# Side-chain replacements in a minibinder against a schistosome fatty acid-binding protein

The target was the 14 kDa fatty acid-binding protein of Schistosoma mansoni.

Target sequence: MSSFLGKWKLSESHNFDAVMSKLGVSWATRQIGNTVTPTVTFTMDGDKMTMLTESTFKNLSCTFKFGEEFDEKTSDGRNVKSVVEKNSESKLTQTQVDPKNTTVIVREVDGDTMKTTVTVGDVTAIRNYKRLS

Starting binder sequence: GNNTEEELKESSPEEYENLFNELPKSAQRAIARMARAEGKRRTGRDSFTPKETMAIVVELLREAVMYFPV

Predicted complex (target, then binder):
Amino acid sequence: MSSFLGKWKLSESHNFDAVMSKLGVSWATRQIGNTVTPTVTFTMDGDKMTMLTESTFKNLSCTFKFGEEFDEKTSDGRNVKSVVEKNSESKLTQTQVDPKNTTVIVREVDGDTMKTTVTVGDVTAIRNYKRLS
Amino acid sequence: GNNTEEELKESSPEEYENLFNELPKSAQRAIARMARAEGKRRTGRDSFTPKETMAIVVELLREAVMYFPV
Repeated sequence: MSSFLGKWKLSESHNFDAVMSKLGVSWATRQIGNTVTPTVTFTMDGDKMTMLTESTFKNLSCTFKFGEEFDEKTSDGRNVKSVVEKNSESKLTQTQVDPKNTTVIVREVDGDTMKTTVTVGDVTAIRNYKRLS
Repeated sequence: GNNTEEELKESSPEEYENLFNELPKSAQRAIARMARAEGKRRTGRDSFTPKETMAIVVELLREAVMYFPV
């Protein structure tokens, strides 16, 4: 997964409020989510990928093997069953399932840009990142 | 192994105040109203200085950051 490895900074965010609302995130917390610009760092250790998300107020890391379901506590506090599929060296699809929702996160790298879409039901957010390293 | 690890950071009151000031003005007004309502609930008073209001705003934001998606 050479295309994803490195550090990325959020540069654009569209319709994220609607996705957060769909997931039950409180109004006050959504104002924070619409304002902070996290970084994401991808690393590999053997067959495990770690995705580290850093922001001013909270850091979150997640470690997984492609194609294997794992338990994830999301940053918004949900306990989900999650799987990350490697579609290609530049495209990952993550599916998160909890009793209320299925969330699909597609990440796609094109050079120094990583496009992330987050879909819950009929709502989709776009969150684009720029490579820092 | 461990799949998810979370760290809530020790952020200063100034960092929360900066966050507040970056929010849209309508959100700033609504959060300040929430802070004054909380102040009234705690004290019974109907009026608060800007400093008193901001202190409660910081508390509300500190609680809210526990659940924001990244």

All complex structures, and the binding effects inferred from them, were computed rather than measured.

## 1. G1Q, T4Y and E5H

With G1Q, T4Y and E5H, binding was expected to stay level with the starting design, which remained the reference. In the binder's strand, Y4 kept the contacts of threonine with target L60 and K73, and H5 kept the backbone hydrogen bond to target S61. Such backbone pairing can plausibly accommodate quite different side chains. Position 1 had no stable contact before or after.

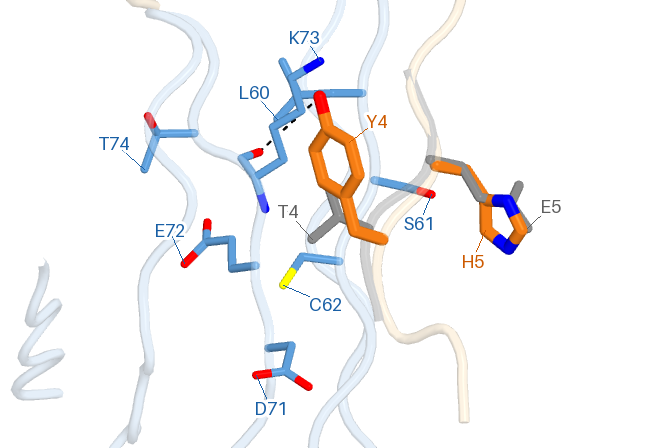
T4Y and E5H near target L60, S61 and K73, with old side chains in gray, new ones in orange and target residues in blue. In every panel, a dashed line is a polar contact in that particular model; a bond that most other predictions lack is treated as absent in the text.

## 2. E6I, V8 in place of L8, and F68L

The affinity of the E6I, L8V and F68L mutant was estimated to be far higher than that of the reference. Strand position 6 gave up a salt bridge to target K58, and isoleucine lay against K58, L60 and K73, probably exploiting the nonpolar stems of the lysines. V8 still touched target K58. In the binder's terminal loop, L68 kept target I32, exchanged V36 for T29 and added a backbone hydrogen bond to S75. No replacement could be credited alone, and all three were carried forward.

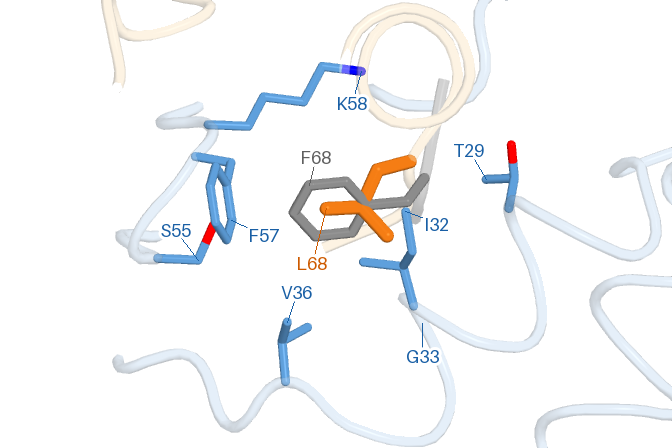
F68L among target T29, I32, V36 and K58.

## 3. E5K and M66K

When the E5K and M66K mutant was compared with the reference, its predicted binding was judged equivalent. Strand position 5 and third-helix position 66 still bonded through their backbones to target S61 and K58, respectively. Neither lysine formed a salt bridge, so the added charge apparently went unused. The reference was retained.

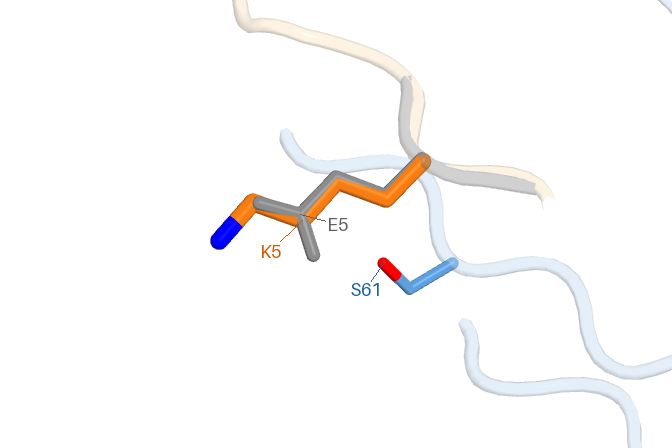
E5K beside target S61.

## 4. T4Y, E5N and L19E

For binding, the combination of T4Y, E5N and L19E was predicted to be very harmful, and it was dropped. The mutant could not be placed reliably on the target, leaving its contacts unknown. In the reference, L19 of the first helix rested on target I32 and F57, a hydrophobic surface poorly suited to a carboxylate. Since T4Y had been tolerated in mutant 1, L19E was the likeliest cause, although E5N was not excluded.

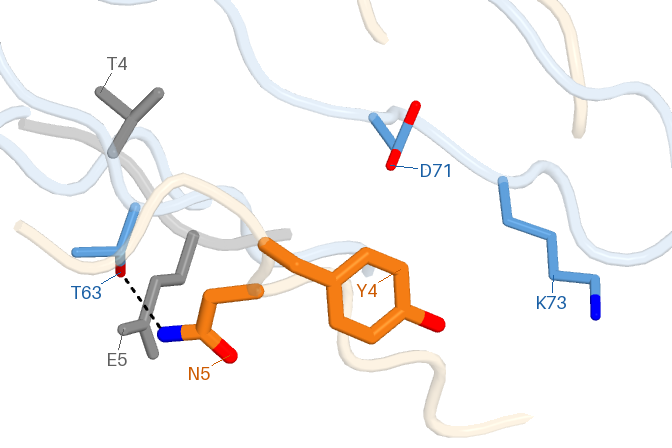
T4Y and E5N with target T63, D71 and K73, the old binder superimposed on the new pose.

## 5. M66Y and Y67N

Given M66Y and Y67N, modelled binding stayed level, and the reference was unchanged. At the end of the third helix, Y66 preserved the backbone hydrogen bond to target K58. Y67 had only grazed the target, whereas N67 settled against target D76. The aromatic ring at position 67 therefore appeared dispensable.

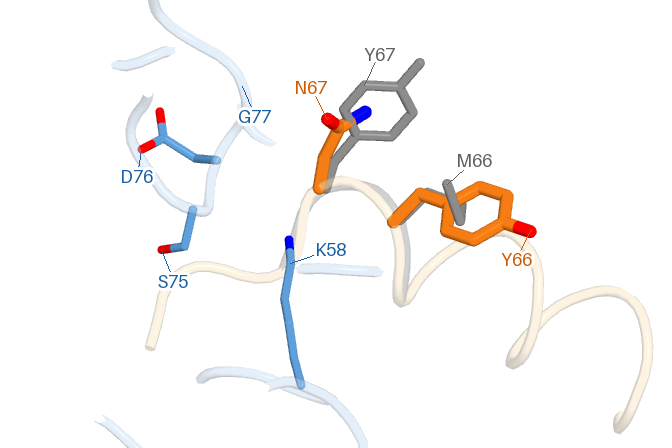
M66Y and Y67N near target K58, S75 and D76.

## 6. I6D, V8Q and K9Y

Once I6D, V8Q and K9Y were introduced, binding was expected to fall far below that of the reference. Along the strand, D6 retained target L60 but lost K58 and K73, suggesting that a short acid could not substitute for isoleucine even beside two lysines. Q8 still met target K58. Y9 kept its backbone pairing with target F57 and gained a hydrogen bond to N59, but lost S55 and K58. The share of each replacement was unresolved, and none was kept.

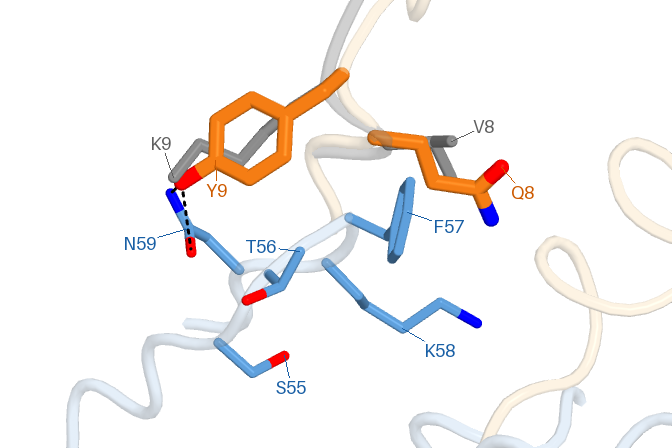
K9Y and V8Q alongside target S55 through N59.

## 7. M66K and V70Q

The estimated affinity of the M66K and V70Q mutant exceeded that of the reference. At the binder's C-terminus, Q70 preserved the contacts of valine with target T53 and S75 and added hydrogen bonds to S55 and the backbone of K58. K66 made the same backbone bond as methionine and had shown no benefit in mutant 3, so the glutamine amide was the probable source of the gain. This mutant became the reference.

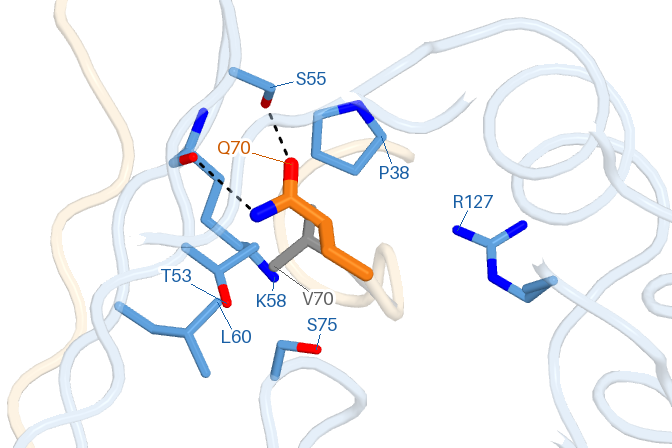
V70Q among target T53, S55, K58 and S75.

## 8. P24Q, L61I and L68W

Assessed against the reference, the P24Q, L61I and L68W mutant was judged worse in predicted binding and was set aside. W68 reached target G33, V36, S55 and F57, but binder P69 lost target F16 and binder Q70 lost its hydrogen bond to target S55. The bulky indole may have displaced its neighbors. Loop residue Q24 had no lasting contact, and third-helix I61 only brushed target I32, which could also have contributed.

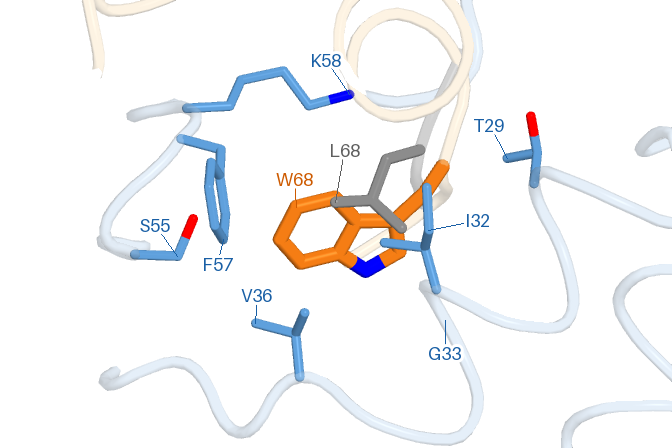
L68W with target I32, G33, V36, S55 and F57.

## 9. E5K and E10L

Together, E5K and E10L were computed to be strongly detrimental to binding, and neither was adopted. K5 kept the backbone pairing with target S61. Loop position 10, previously without a stable contact, now lay on target F57, while binder S11 lost both F57 and its hydrogen bond to the target T56 backbone. As E5K had been tolerated earlier, leucine probably rearranged the loop, gaining a hydrophobic contact at the expense of existing ones.

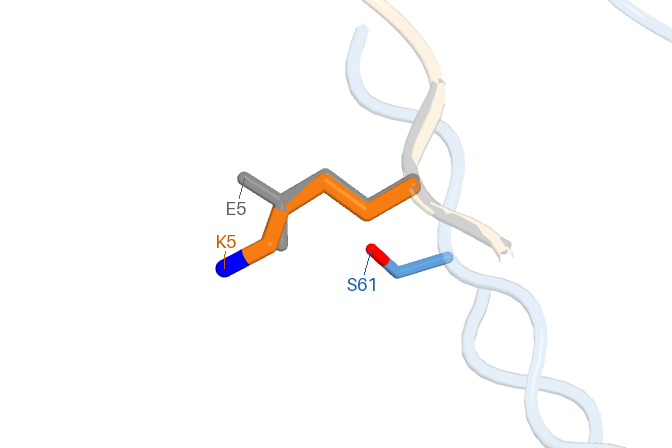
E5K next to target S61.

## 10. A27S and A30G

With A27S and A30G, predicted binding rose slightly, and both replacements entered the reference. In the second helix, S27 gave up packing against target W27 but formed a hydrogen bond to Q31. G30 scarcely reached target W27, and binder M34 gained a contact with target A28. Either the new polar bond or a small shift of the helix could have accounted for the modest gain.

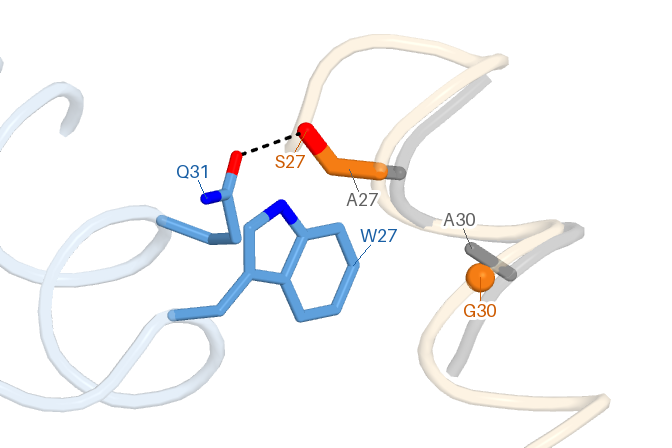
A27S and A30G near target W27 and Q31.

## 11. T4S and E5H

After T4S and E5H, binding was expected to match that of the reference, which was retained. S4 kept the hydrogen bond to the target K73 backbone, consistent with the hydroxyl shared by serine and threonine, and also touched target E72. H5 paired with target S61 as before.

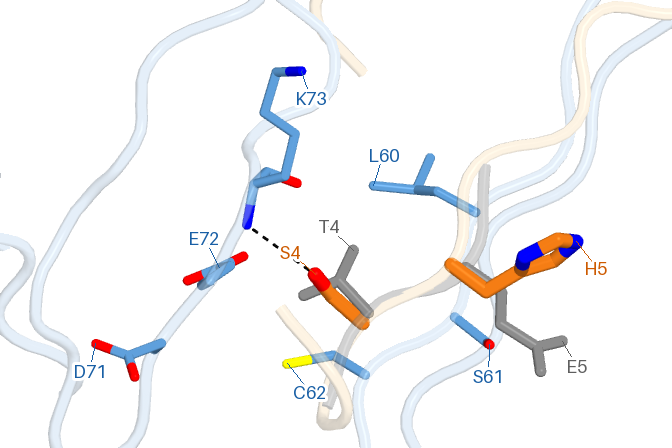
T4S and E5H near target S61, E72 and K73.

## 12. E5K, N21R and I31L

The affinity of the E5K, N21R and I31L mutant was estimated to be close to that of the reference. K5 maintained its backbone bond to target S61, and first-helix position 21 engaged the target in neither form. In the second helix, L31 lost target Q31 but stayed on W27, which apparently accepted either aliphatic side chain. None was carried forward.

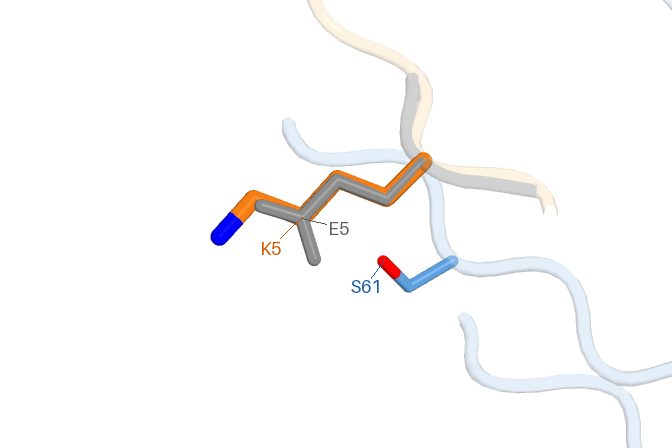
E5K and target S61.

## 13. E5K and I31L

The E5K and I31L mutant was weighed against the reference, and its computed binding was judged comparable. K5 again paired with target S61, and L31 again touched only target W27. The agreement with mutant 12 suggested that N21R had made little difference there. The reference stood.

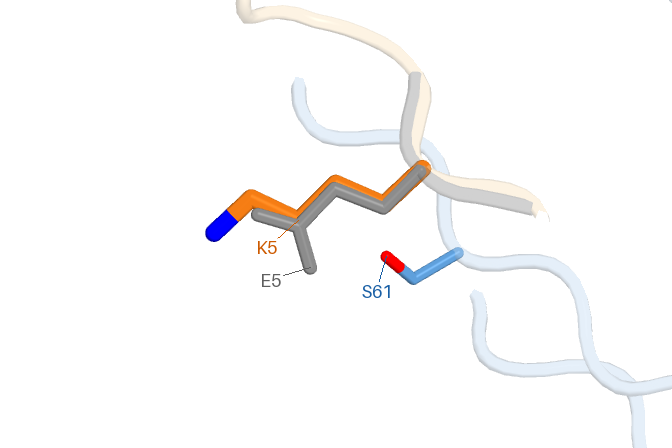
E5K shown with target S61.

## 14. N3S and K9Y

The pair N3S and K9Y was predicted to harm binding and was not kept. In the N-terminal loop, S3 retained backbone pairing with target T63 but lost the additional hydrogen bond to it and the contact with F70. Y9 bonded to target N59 while losing S55 and T56. Both K9Y mutants thus lacked the bond to the target S55 backbone, suggesting a role for lysine, although neither isolated it.

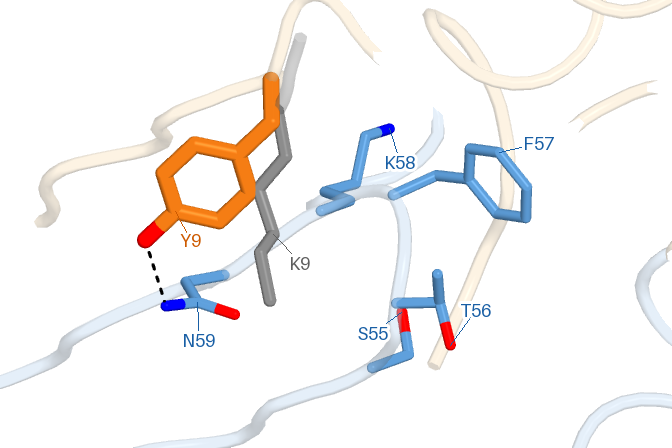
K9Y beside target S55 through N59.

## 15. I6H and Y67Q

Modelled binding held steady with I6H and Y67Q, leaving the reference in place. H6 lost target K58 but kept L60 and K73, reached T74 and S75, and bonded to the K73 backbone. These additions may have offset the loss, so position 6 did not appear to require an aliphatic residue. Q67, like tyrosine, made only glancing contacts.

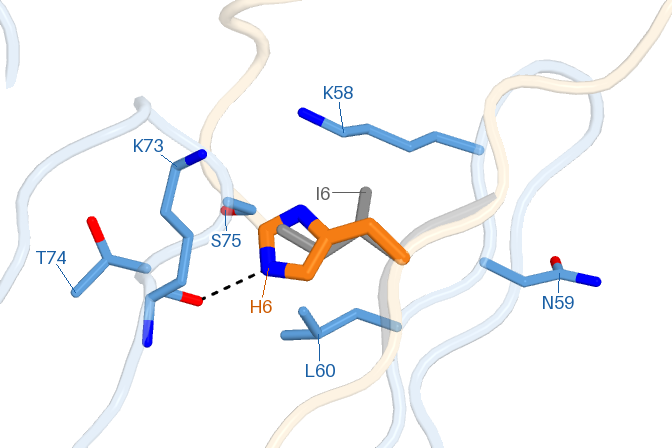
I6H among target K58, L60, K73, T74 and S75.

## 16. Y16E and Y67N

With Y16E and Y67N in place, binding was expected to decrease relative to the reference, and the mutant was discarded. Y16 in the first helix had packed against target F57, which E16 hardly reached. N67 touched target D76, as it had without penalty in mutant 5. The decrease therefore probably came from exchanging an aromatic ring for a charge beside the target phenylalanine.

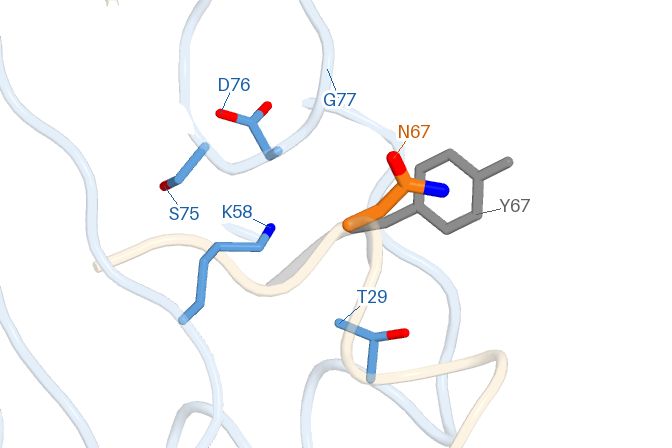
Y67N near target T29, K58, S75 and D76.

## 17. T4H and E15M

The T4H and E15M mutant had an estimated affinity similar to that of the reference. H4 kept the bond to the target K73 backbone and added packing against C62, E72 and K73, while first-helix M15 came to rest on target F57. Binder N3, however, lost target F70 and one hydrogen bond to T63. Gains and losses may have cancelled, and the reference was kept.

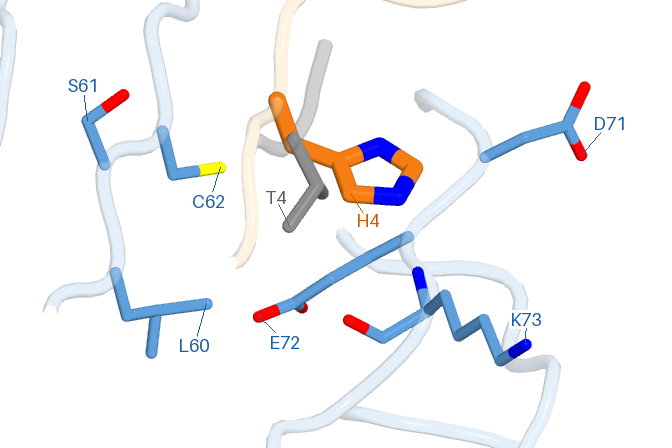
T4H near target C62, E72 and K73.

## 18. N3F, M34I and L68Q

Compared with the reference, the N3F, M34I and L68Q mutant was judged far worse in predicted binding and was rejected. F3 touched target D71 but lost F70 and the hydrogen bonds to T63. In the second helix, I34 kept target W27 and lost A28. Q68 placed a polar amide against hydrophobic target I32 and V36 and lost the backbone bond to S75. Any of these changes could have contributed.

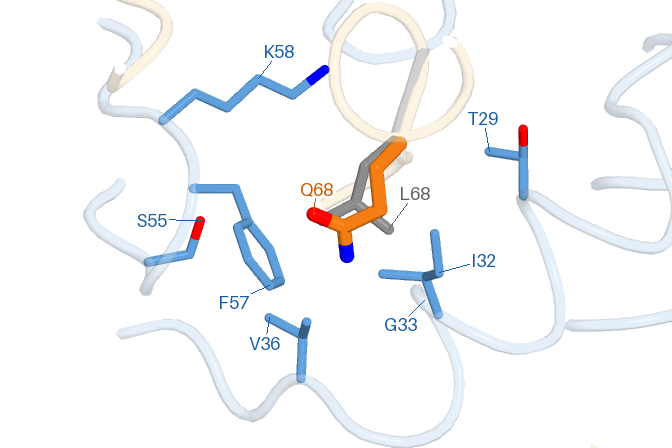
L68Q among target T29, I32, G33 and V36.

## Final design and target preferences

Mutant 10 was the best design overall. It carried E6I, L8V, A27S, A30G, M66K, F68L and V70Q, had a confidently modelled interface, and was predicted to bind far better than the starting design.

Final binder sequence: GNNTEIEVKESSPEEYENLFNELPKSSQRGIARMARAEGKRRTGRDSFTPKETMAIVVELLREAVKYLPQ

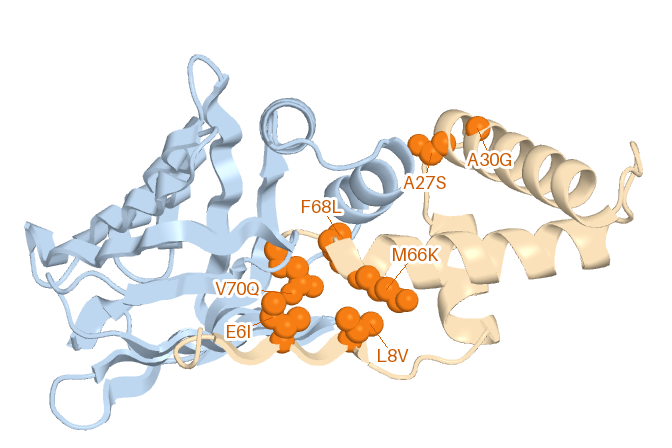
The final complex, with the target in pale blue, the binder in pale orange and side chains differing from the start as orange spheres.

The predictions favored a binder strand paired through its backbone with target F57, N59 and S61, extended by binder N3 at target T63. The preferred strand had I6 and V8 against target K58 and K9 bonded to the target S55 backbone. Histidine was tolerated at position 6. At the C-terminus, the predictions favored a medium-sized hydrophobic residue, L68, on target T29 and I32, the unvaried P69 against target F16 and M20, and an amide, Q70, bonding to target S55 and K58. From the helices, Y16 and L19 covered the hydrophobic target patch of F57 and I32, nonpolar residues at 31 and 34 met target W27, and S27 with G30 offered a slight advantage.

Binder positions 4, 5, 21, 66 and 67 accepted other side chains with little predicted effect. The predictions disfavored designs with acids at 6, 16 or 19, tyrosine at 9, leucine at 10, serine or phenylalanine at 3, and tryptophan or glutamine at 68. Because every mutant combined replacements, these assignments to single positions remained inferences.